# A nanobody against the helices of a DUF721 protein

A methionine, flexible and oily, sits among the helices of a DUF721 domain-containing protein from Bacteroidota. Together with nearby leucines, isoleucines and a few charged residues, it formed the target site for a nanobody.

Target sequence: MGKGNEYTLKEAIEAMLHAYKLDGKLSEVKLIGTWEKVMGPAIQKYTRKIFIRNRVLYVELASAVLREELSYGKSKIVQSLNEECGGQIIDDIVLT

Starting nanobody: EVQLVESGGGLVQAGGSLRLSCVASGISMKKSWFAWYRQPPGNERDWVATILGKIIFYADSVKGRFTVSRDNAKNTLYLQMNSLEPEDTATYYCWDVYDQIWGQGTLVTVSS

The two are predicted to dock like this:
Amino acid sequence: MGKGNEYTLKEAIEAMLHAYKLDGKLSEVKLIGTWEKVMGPAIQKYTRKIFIRNRVLYVELASAVLREELSYGKSKIVQSLNEECGGQIIDDIVLT
Amino acid sequence: EVQLVESGGGLVQAGGSLRLSCVASGISMKKSWFAWYRQPPGNERDWVATILGKIIFYADSVKGRFTVSRDNAKNTLYLQMNSLEPEDTATYYCWDVYDQIWGQGTLVTVSS
Repeated sequence: MGKGNEYTLKEAIEAMLHAYKLDGKLSEVKLIGTWEKVMGPAIQKYTRKIFIRNRVLYVELASAVLREELSYGKSKIVQSLNEECGGQIIDDIVLT
Repeated sequence: EVQLVESGGGLVQAGGSLRLSCVASGISMKKSWFAWYRQPPGNERDWVATILGKIIFYADSVKGRFTVSRDNAKNTLYLQMNSLEPEDTATYYCWDVYDQIWGQGTLVTVSS
């Protein structure tokens, strides 16, 4: 295990960490971008703010009635968004 | 397996009415959200209406002319189309939001 082999491993680990961080950010952007496709333009019209933090999707809705109706299907929404993105990007959704 | 089957399309004169049906199997109408879309000949699919529990949204172009309803006992979604115009000519699809499943479509032709 030479000196050059040790640098290569450290460099490989750092490259993998950067790739995971960038891949995670790109996956989050992709998931947010699919919100209208999965939920439809009606729900998009009432969406004020949408972002991901710590694997949770936060959605600010302009309608309390819509927020209540969507709350009954949170697990299906999460499943549909993840499936559309081809991964497990979020674990939960919070409707505000 | 979730399946959606539309029916009730056909040829109708302008000013006429049609009622479309979308029968779901493999899922309860209560447990999902549904939308109607239409695809005019040579164009992209356009959103028509969405039903979420008790809330119904309509596209501006159909508001006041089209009515969505559902019959949970028959597991069927309806689109009542009144005052039809030639611009309403399209293949109409129902869409299951949760399962991301389209029906086969039913053709509506409105003649002048």

All structures and outcomes here were computed, and none was measured in an experiment. Residues are numbered sequentially along each chain, without an antibody numbering scheme.

At the start, the binder's Trp33 in CDR1 lay against that methionine, Met39, and the target's Leu70 and Ile77. Framework Trp47 covered target Pro41 and Ala42. In CDR2, Ile55 met target Val65 and Glu69, while Phe57 met Ala42 and Tyr46. In CDR3, Tyr98 and Asp99 both engaged target Lys76. Each variant was made from the best design so far, called the reference, and compared with it.

## CDR2 around the target's Glu69

The first variant put methionine in place of Leu52, which grazed the target's Ile43, Leu66 and Glu69. It was predicted to bind worse, and the model could not place it with confidence. Methionine is also hydrophobic, so its longer, unbranched shape may have been the problem.

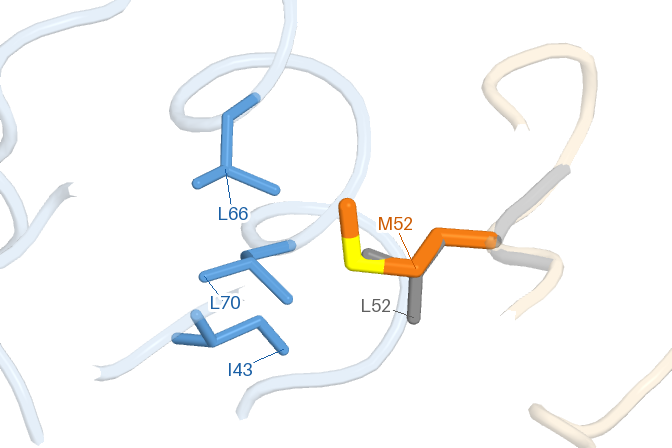
Methionine (orange) in place of Leu52 (gray), overlaid on the reference pose, with target Ile43, Leu66 and Leu70 in blue. Each close-up shows one of several predicted models, with close polar atoms joined by dashes; some don't hold up in repeat predictions, and the text doesn't count them.

Next came arginine in place of Lys54, which lightly touched the target's Glu69. This variant scored level with the reference and was not kept. Arginine made the same faint contact, suggesting that neither positive side chain paired firmly with the glutamate.

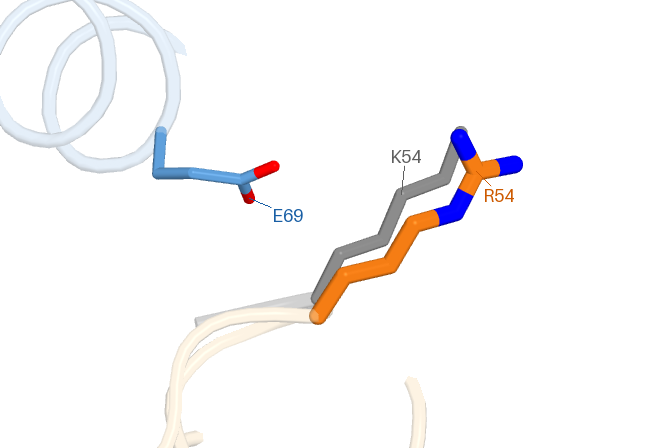
Arginine in place of Lys54, beside target Glu69.

Lysine in place of Leu52 brought a charge to the position that skimmed target Ile43, Leu66 and Glu69. The mutation was predicted to impair binding, and no reliable arrangement emerged. The cost of putting a charge beside hydrophobic residues probably outweighed any attraction to Glu69.

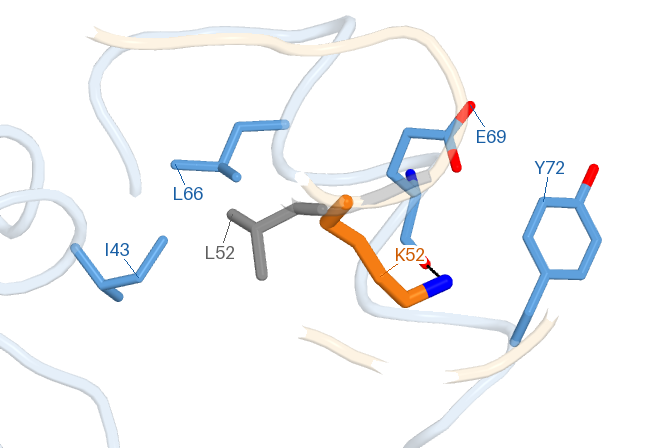
Lysine in place of Leu52, with target Ile43, Leu66, Glu69 and Tyr72.

## The surface around the target's Met39

In CDR3, phenylalanine went in place of Trp95, which brushed the target's Lys37 and Val38. The variant scored below the reference. Its docking was uncertain, and such light contacts hardly explain the loss, though the larger indole ring may have supported the loop.

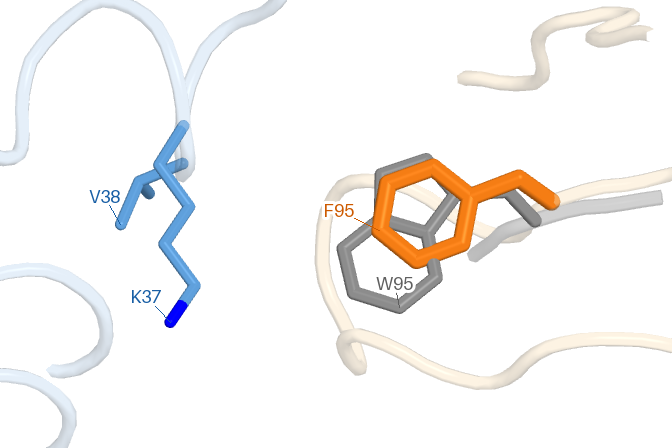
Phenylalanine in place of Trp95, near target Lys37 and Val38.

Two mutations then arrived together: isoleucine in place of Trp33, which rested on target Met39, Leu70 and Ile77, and threonine in place of Lys54, which just reached Glu69. The pair was predicted to improve binding and became the reference.

Ile33 made only light contact with target Met39, Ile43 and Leu70, and Thr54 had no lasting partner. The binder's Tyr98 gained contact with target Ile77, while its Asp99 lost a salt bridge to Lys76. Removing a bulky ring may have let CDR3 settle closer, but neither mutation was tested alone.

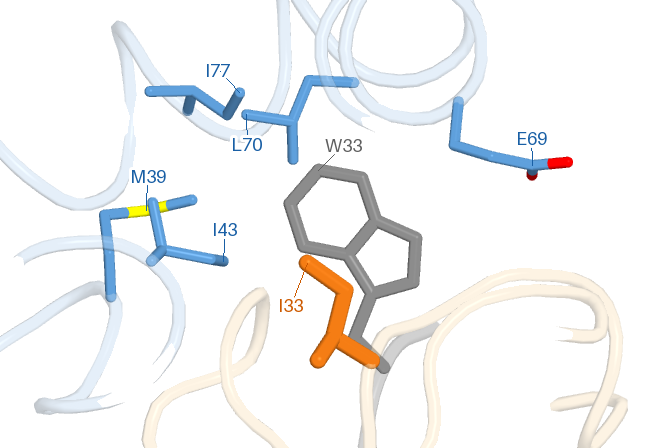
Isoleucine in place of Trp33, with target Met39, Ile43, Leu70 and Ile77.

## CDR2 between the target's Ala42 and Leu70

Lysine in place of Leu52 was tried on this new reference, where the leucine pressed against target Glu69 and Leu70. By the model, the variant was far less likely to bind. It had no dependable pose, consistent with a charged group disrupting a nonpolar contact.

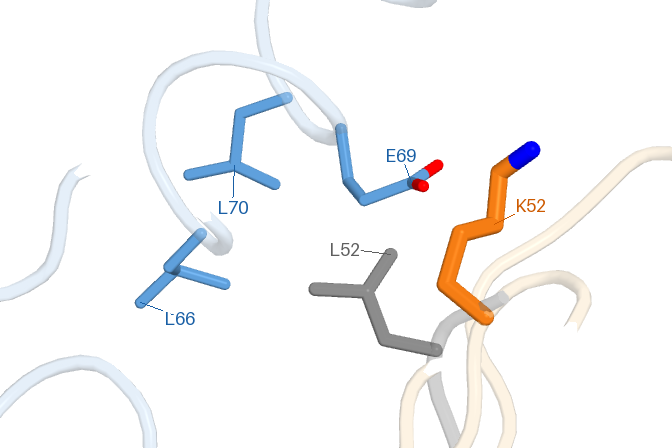
Lysine in place of Leu52, with target Leu66, Glu69 and Leu70.

Another variant carried arginine in place of Thr50, a small residue in glancing contact with the target's Ala42. It scored far below the reference and could not be docked convincingly. There was probably too little room for a long, charged side chain.

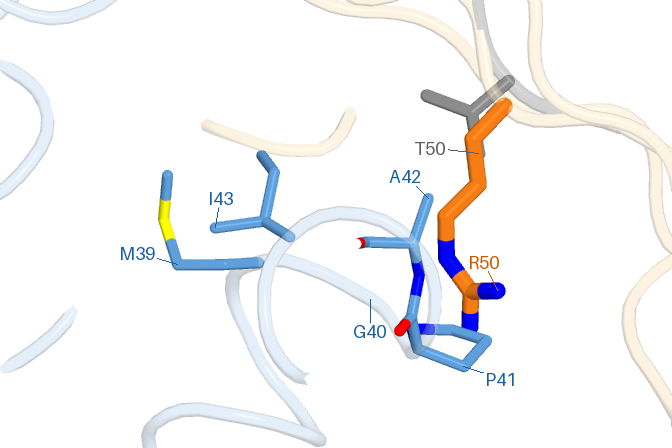
Arginine in place of Thr50, overlaid on the reference pose, beside target Met39 through Ile43.

## The target helix carrying Lys76

Phenylalanine in place of Tyr98 removed a hydroxyl from a residue that lay against target Gly73, Lys76 and Ile77 and made a backbone hydrogen bond to Ser80. This variant was superior by the score and was carried forward.

The ring kept its packing partners and added target Leu70, although the hydrogen bond disappeared. Elsewhere in the binder, Asp99 regained its salt bridge to Lys76, Thr50 settled onto Ala42, and Leu52 traded Leu70 for Ile43. A ring without a polar tip probably sat more comfortably on this hydrophobic surface.

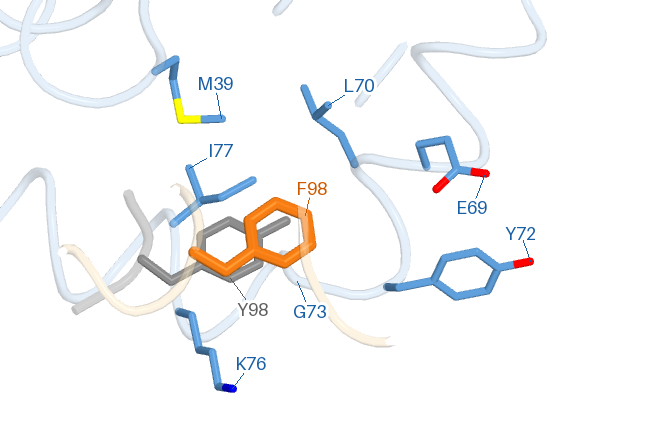
Phenylalanine in place of Tyr98, with target Leu70, Gly73, Lys76 and Ile77.

Arginine was then put in place of Gln100, which touched target Val38 and Ser80 and hydrogen bonded to the Val38 backbone. The variant was predicted to bind much worse. Arginine stayed against Ser80 and formed salt bridges with target Glu83 and Glu84, but it let go of Val38. The binder's Thr50 and Leu52 also lost their packing with Ala42 and Ile43, respectively. The new charge pairs apparently could not repay those losses.

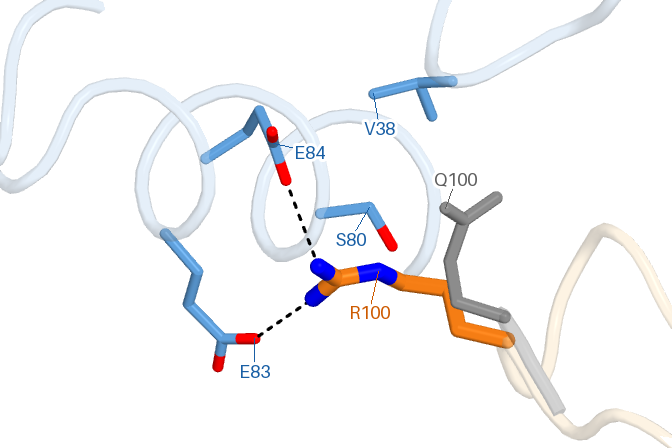
Arginine in place of Gln100, with target Val38, Ser80, Glu83 and Glu84.

Over in CDR1, glutamate went in place of Ile27, which only skirted the target's Lys76. Predicted binding was essentially unchanged, so the reference stood. Glu27 found no stable contact despite its complementary charge, perhaps because it lay at the edge of the interface.

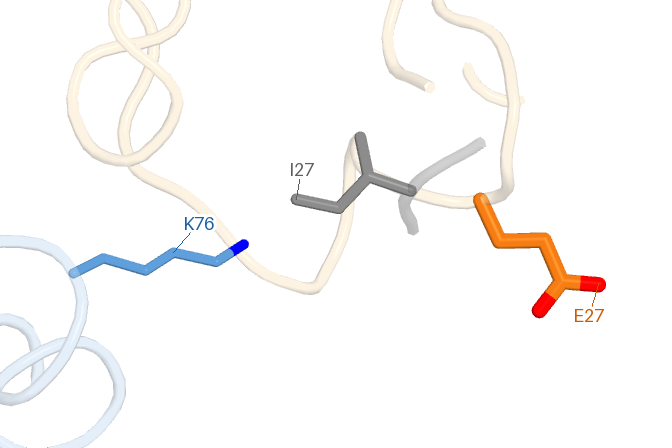
Glutamate in place of Ile27, near target Lys76.

Glutamine in place of Phe98 replaced the ring that covered target Leu70, Gly73, Lys76 and Ile77. The result was far inferior by the score. Glutamine merely brushed Glu69, Gly73, Lys76 and Ile77, while the binder's Leu52 lost Ile43 and its Gln100 lost both links to Val38. The ring seemed to help seat other parts of the interface as well as its own.

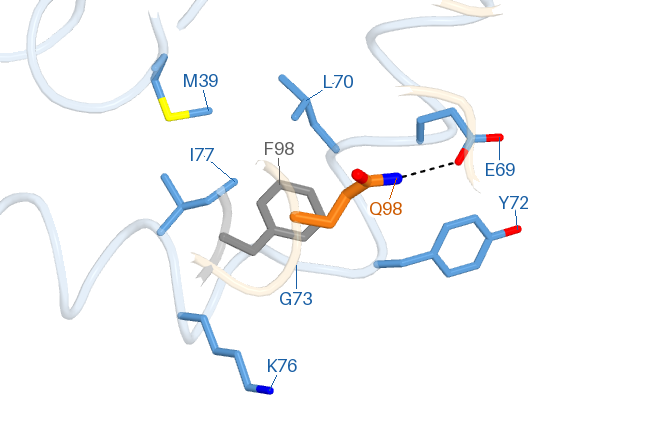
Glutamine in place of Phe98, with target Glu69, Leu70, Gly73, Lys76 and Ile77.

## The target's stretch from Val38 to Tyr46

The next mutation was isoleucine in place of Trp95, which by now lay firmly on target Val38 and Met39. It was predicted to impair binding severely. Ile95 made no persistent contact and the binder's Leu52 lost Ile43, although its Phe98 gained a backbone hydrogen bond to target Ser80. Isoleucine was probably too short to span the gap that tryptophan filled.

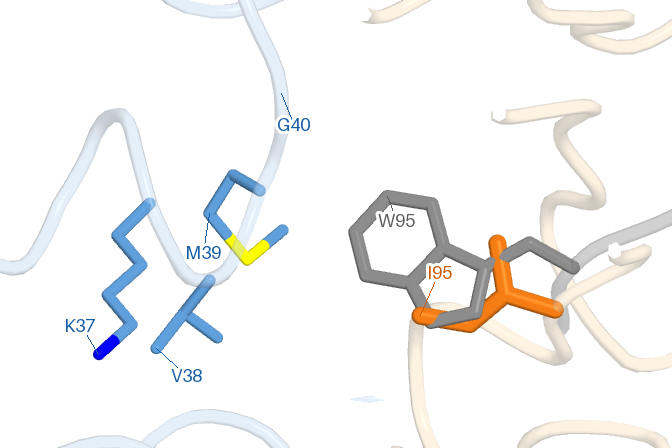
Isoleucine in place of Trp95, beside target Lys37 through Gly40.

Tryptophan in place of Thr50 added bulk where threonine sat against the target's Ala42. This variant was much less likely to bind, by the model, which found no clear placement for it. As with arginine here, crowding was the likely cause.

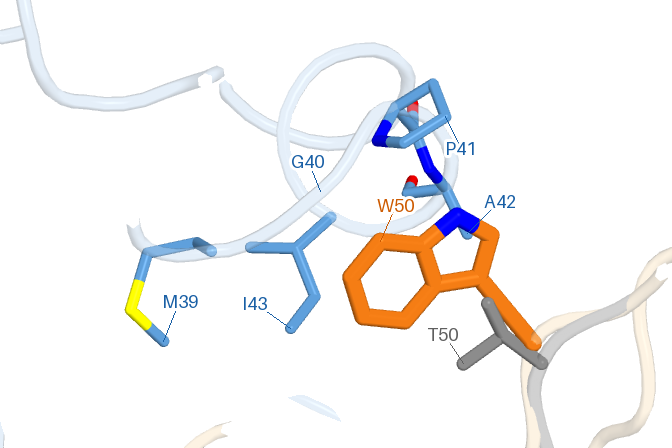
Tryptophan in place of Thr50, overlaid on the reference pose, beside target Met39 through Ile43.

Glutamate was tried in place of Leu52, now nestled among target Ile43, Val65, Leu66 and Glu69. It scored far below the reference, with no trustworthy pose. A carboxylate there would probably have to shed water while facing the like charge of Glu69.

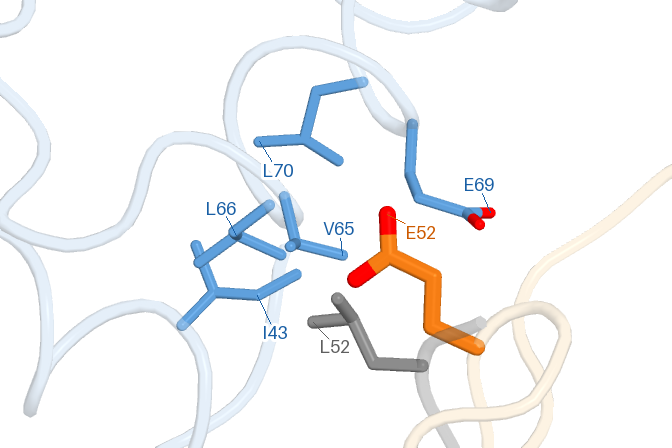
Glutamate in place of Leu52, with target Ile43, Val65, Leu66 and Glu69.

Aspartate in place of Trp95 exchanged the broad ring on target Val38 and Met39 for a short acid. The variant was predicted to bind far worse, and its position on the target was unresolved. Aspartate presumably offered neither the reach nor the nonpolar surface that those residues suited.

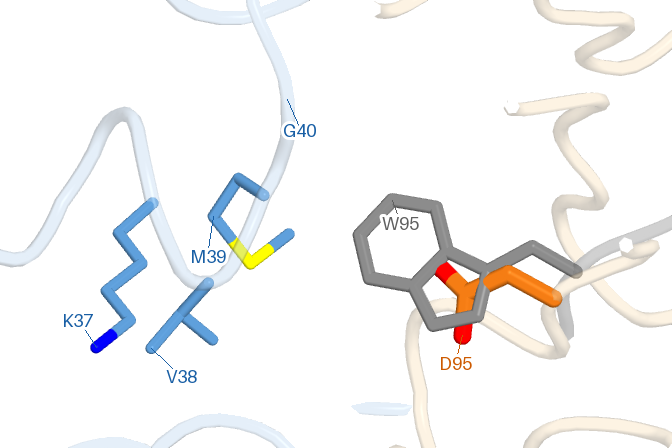
Aspartate in place of Trp95, beside target Lys37 through Gly40.

One variant combined methionine in place of Phe57, which leaned on target Ala42 and Tyr46, with arginine in place of Gln100, the partner of target Val38 and Ser80. It was inferior by the score. Met57 kept both contacts and added target Lys45. Arg100 hydrogen bonded to Ser80 and paired with Glu83, but again abandoned Val38. The drop was smaller than with arginine alone, so methionine may have softened it, though it was never tested by itself.

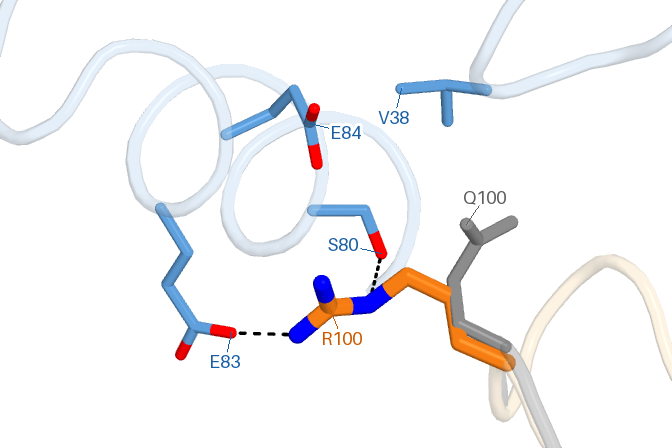
Arginine in place of Gln100 in the double variant, with target Val38, Ser80, Glu83 and Glu84.

## The target's face from Leu66 to Ile77

Isoleucine in place of Phe98 came with leucine in place of Asp99. The ring had contacted target Leu70, Gly73, Lys76 and Ile77, and the aspartate had formed the salt bridge to Lys76. Together, the mutations were predicted to impair binding.

Ile98 rested only on target Glu69, and Leu99 scarcely reached Lys76. Binder residues Leu52, Ile55 and Gln100 lost their packing with Ile43, Val65 and Val38, respectively. The missing ring, the missing charge or both could have been responsible.

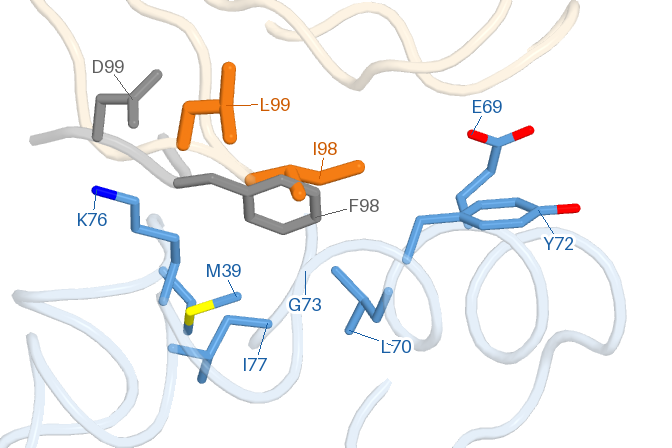
Isoleucine in place of Phe98 and leucine in place of Asp99, with target Glu69, Leu70, Gly73, Lys76 and Ile77.

Isoleucine in place of Leu52 shifted a branch on the side chain that met target Ile43, Val65, Leu66 and Glu69. The variant was predicted to bind better and became the reference. Ile52 kept all those partners except Val65, so the contacts do not explain the gain. Branching nearer the backbone may have given a more rigid, snugger fit.

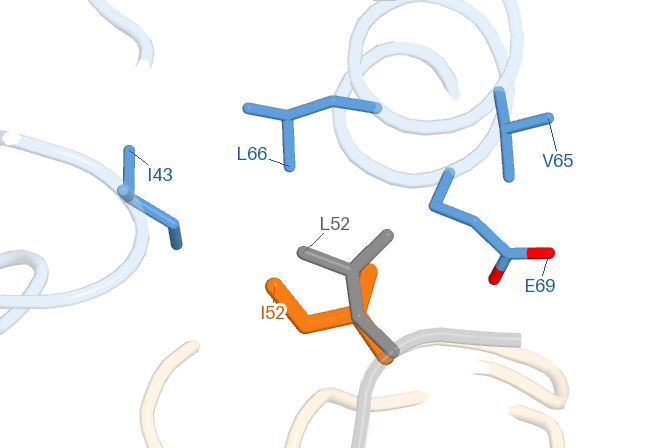
Isoleucine in place of Leu52, with target Ile43, Val65, Leu66 and Glu69.

## The whole interface

That variant was the best overall, carrying Ile33, Ile52, Thr54 and Phe98. It scored far above the starting nanobody, and its interface was predicted with confidence.

Final nanobody: EVQLVESGGGLVQAGGSLRLSCVASGISMKKSIFAWYRQPPGNERDWVATIIGTIIFYADSVKGRFTVSRDNAKNTLYLQMNSLEPEDTATYYCWDVFDQIWGQGTLVTVSS

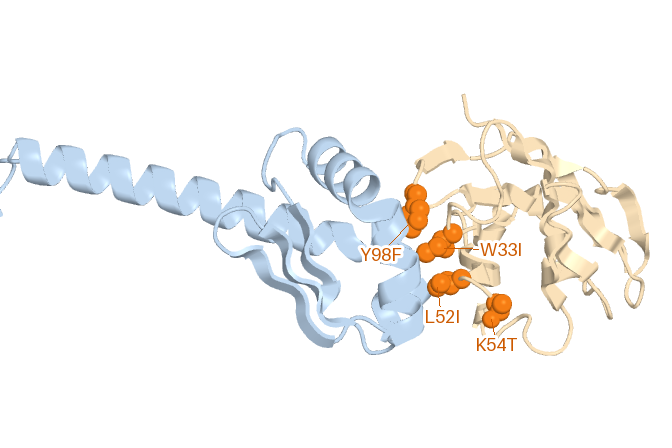
The final complex, with the target in pale blue, the binder in pale orange and the side chains that differ from the start as orange spheres.

The predictions favored a mostly hydrophobic interface built from CDR2 and CDR3. In CDR3, that meant tryptophan at 95 over the target's Val38 and Met39, valine at 97 against Met39, and phenylalanine at 98 across Leu70, Gly73, Lys76 and Ile77. Polar links lay alongside, from the binder's Asp99 to target Lys76 and from its Gln100 to the backbone of Val38.

In CDR2, the model preferred a small residue, threonine, at 50 against target Ala42, and a branched hydrocarbon at 52, with isoleucine the best of those tried. The binder's Trp47, Ile55 and Phe57 completed the nonpolar surface. Smaller residues at 33 and 54 were favored as a pair, while single mutations at 27 and 54 made little difference.

The changes to avoid, by these predictions, were bulk at binder position 50, methionine or either charge at 52, a smaller side chain at 95, loss of the ring at 98, and trading the backbone hydrogen bond at 100 for salt bridges.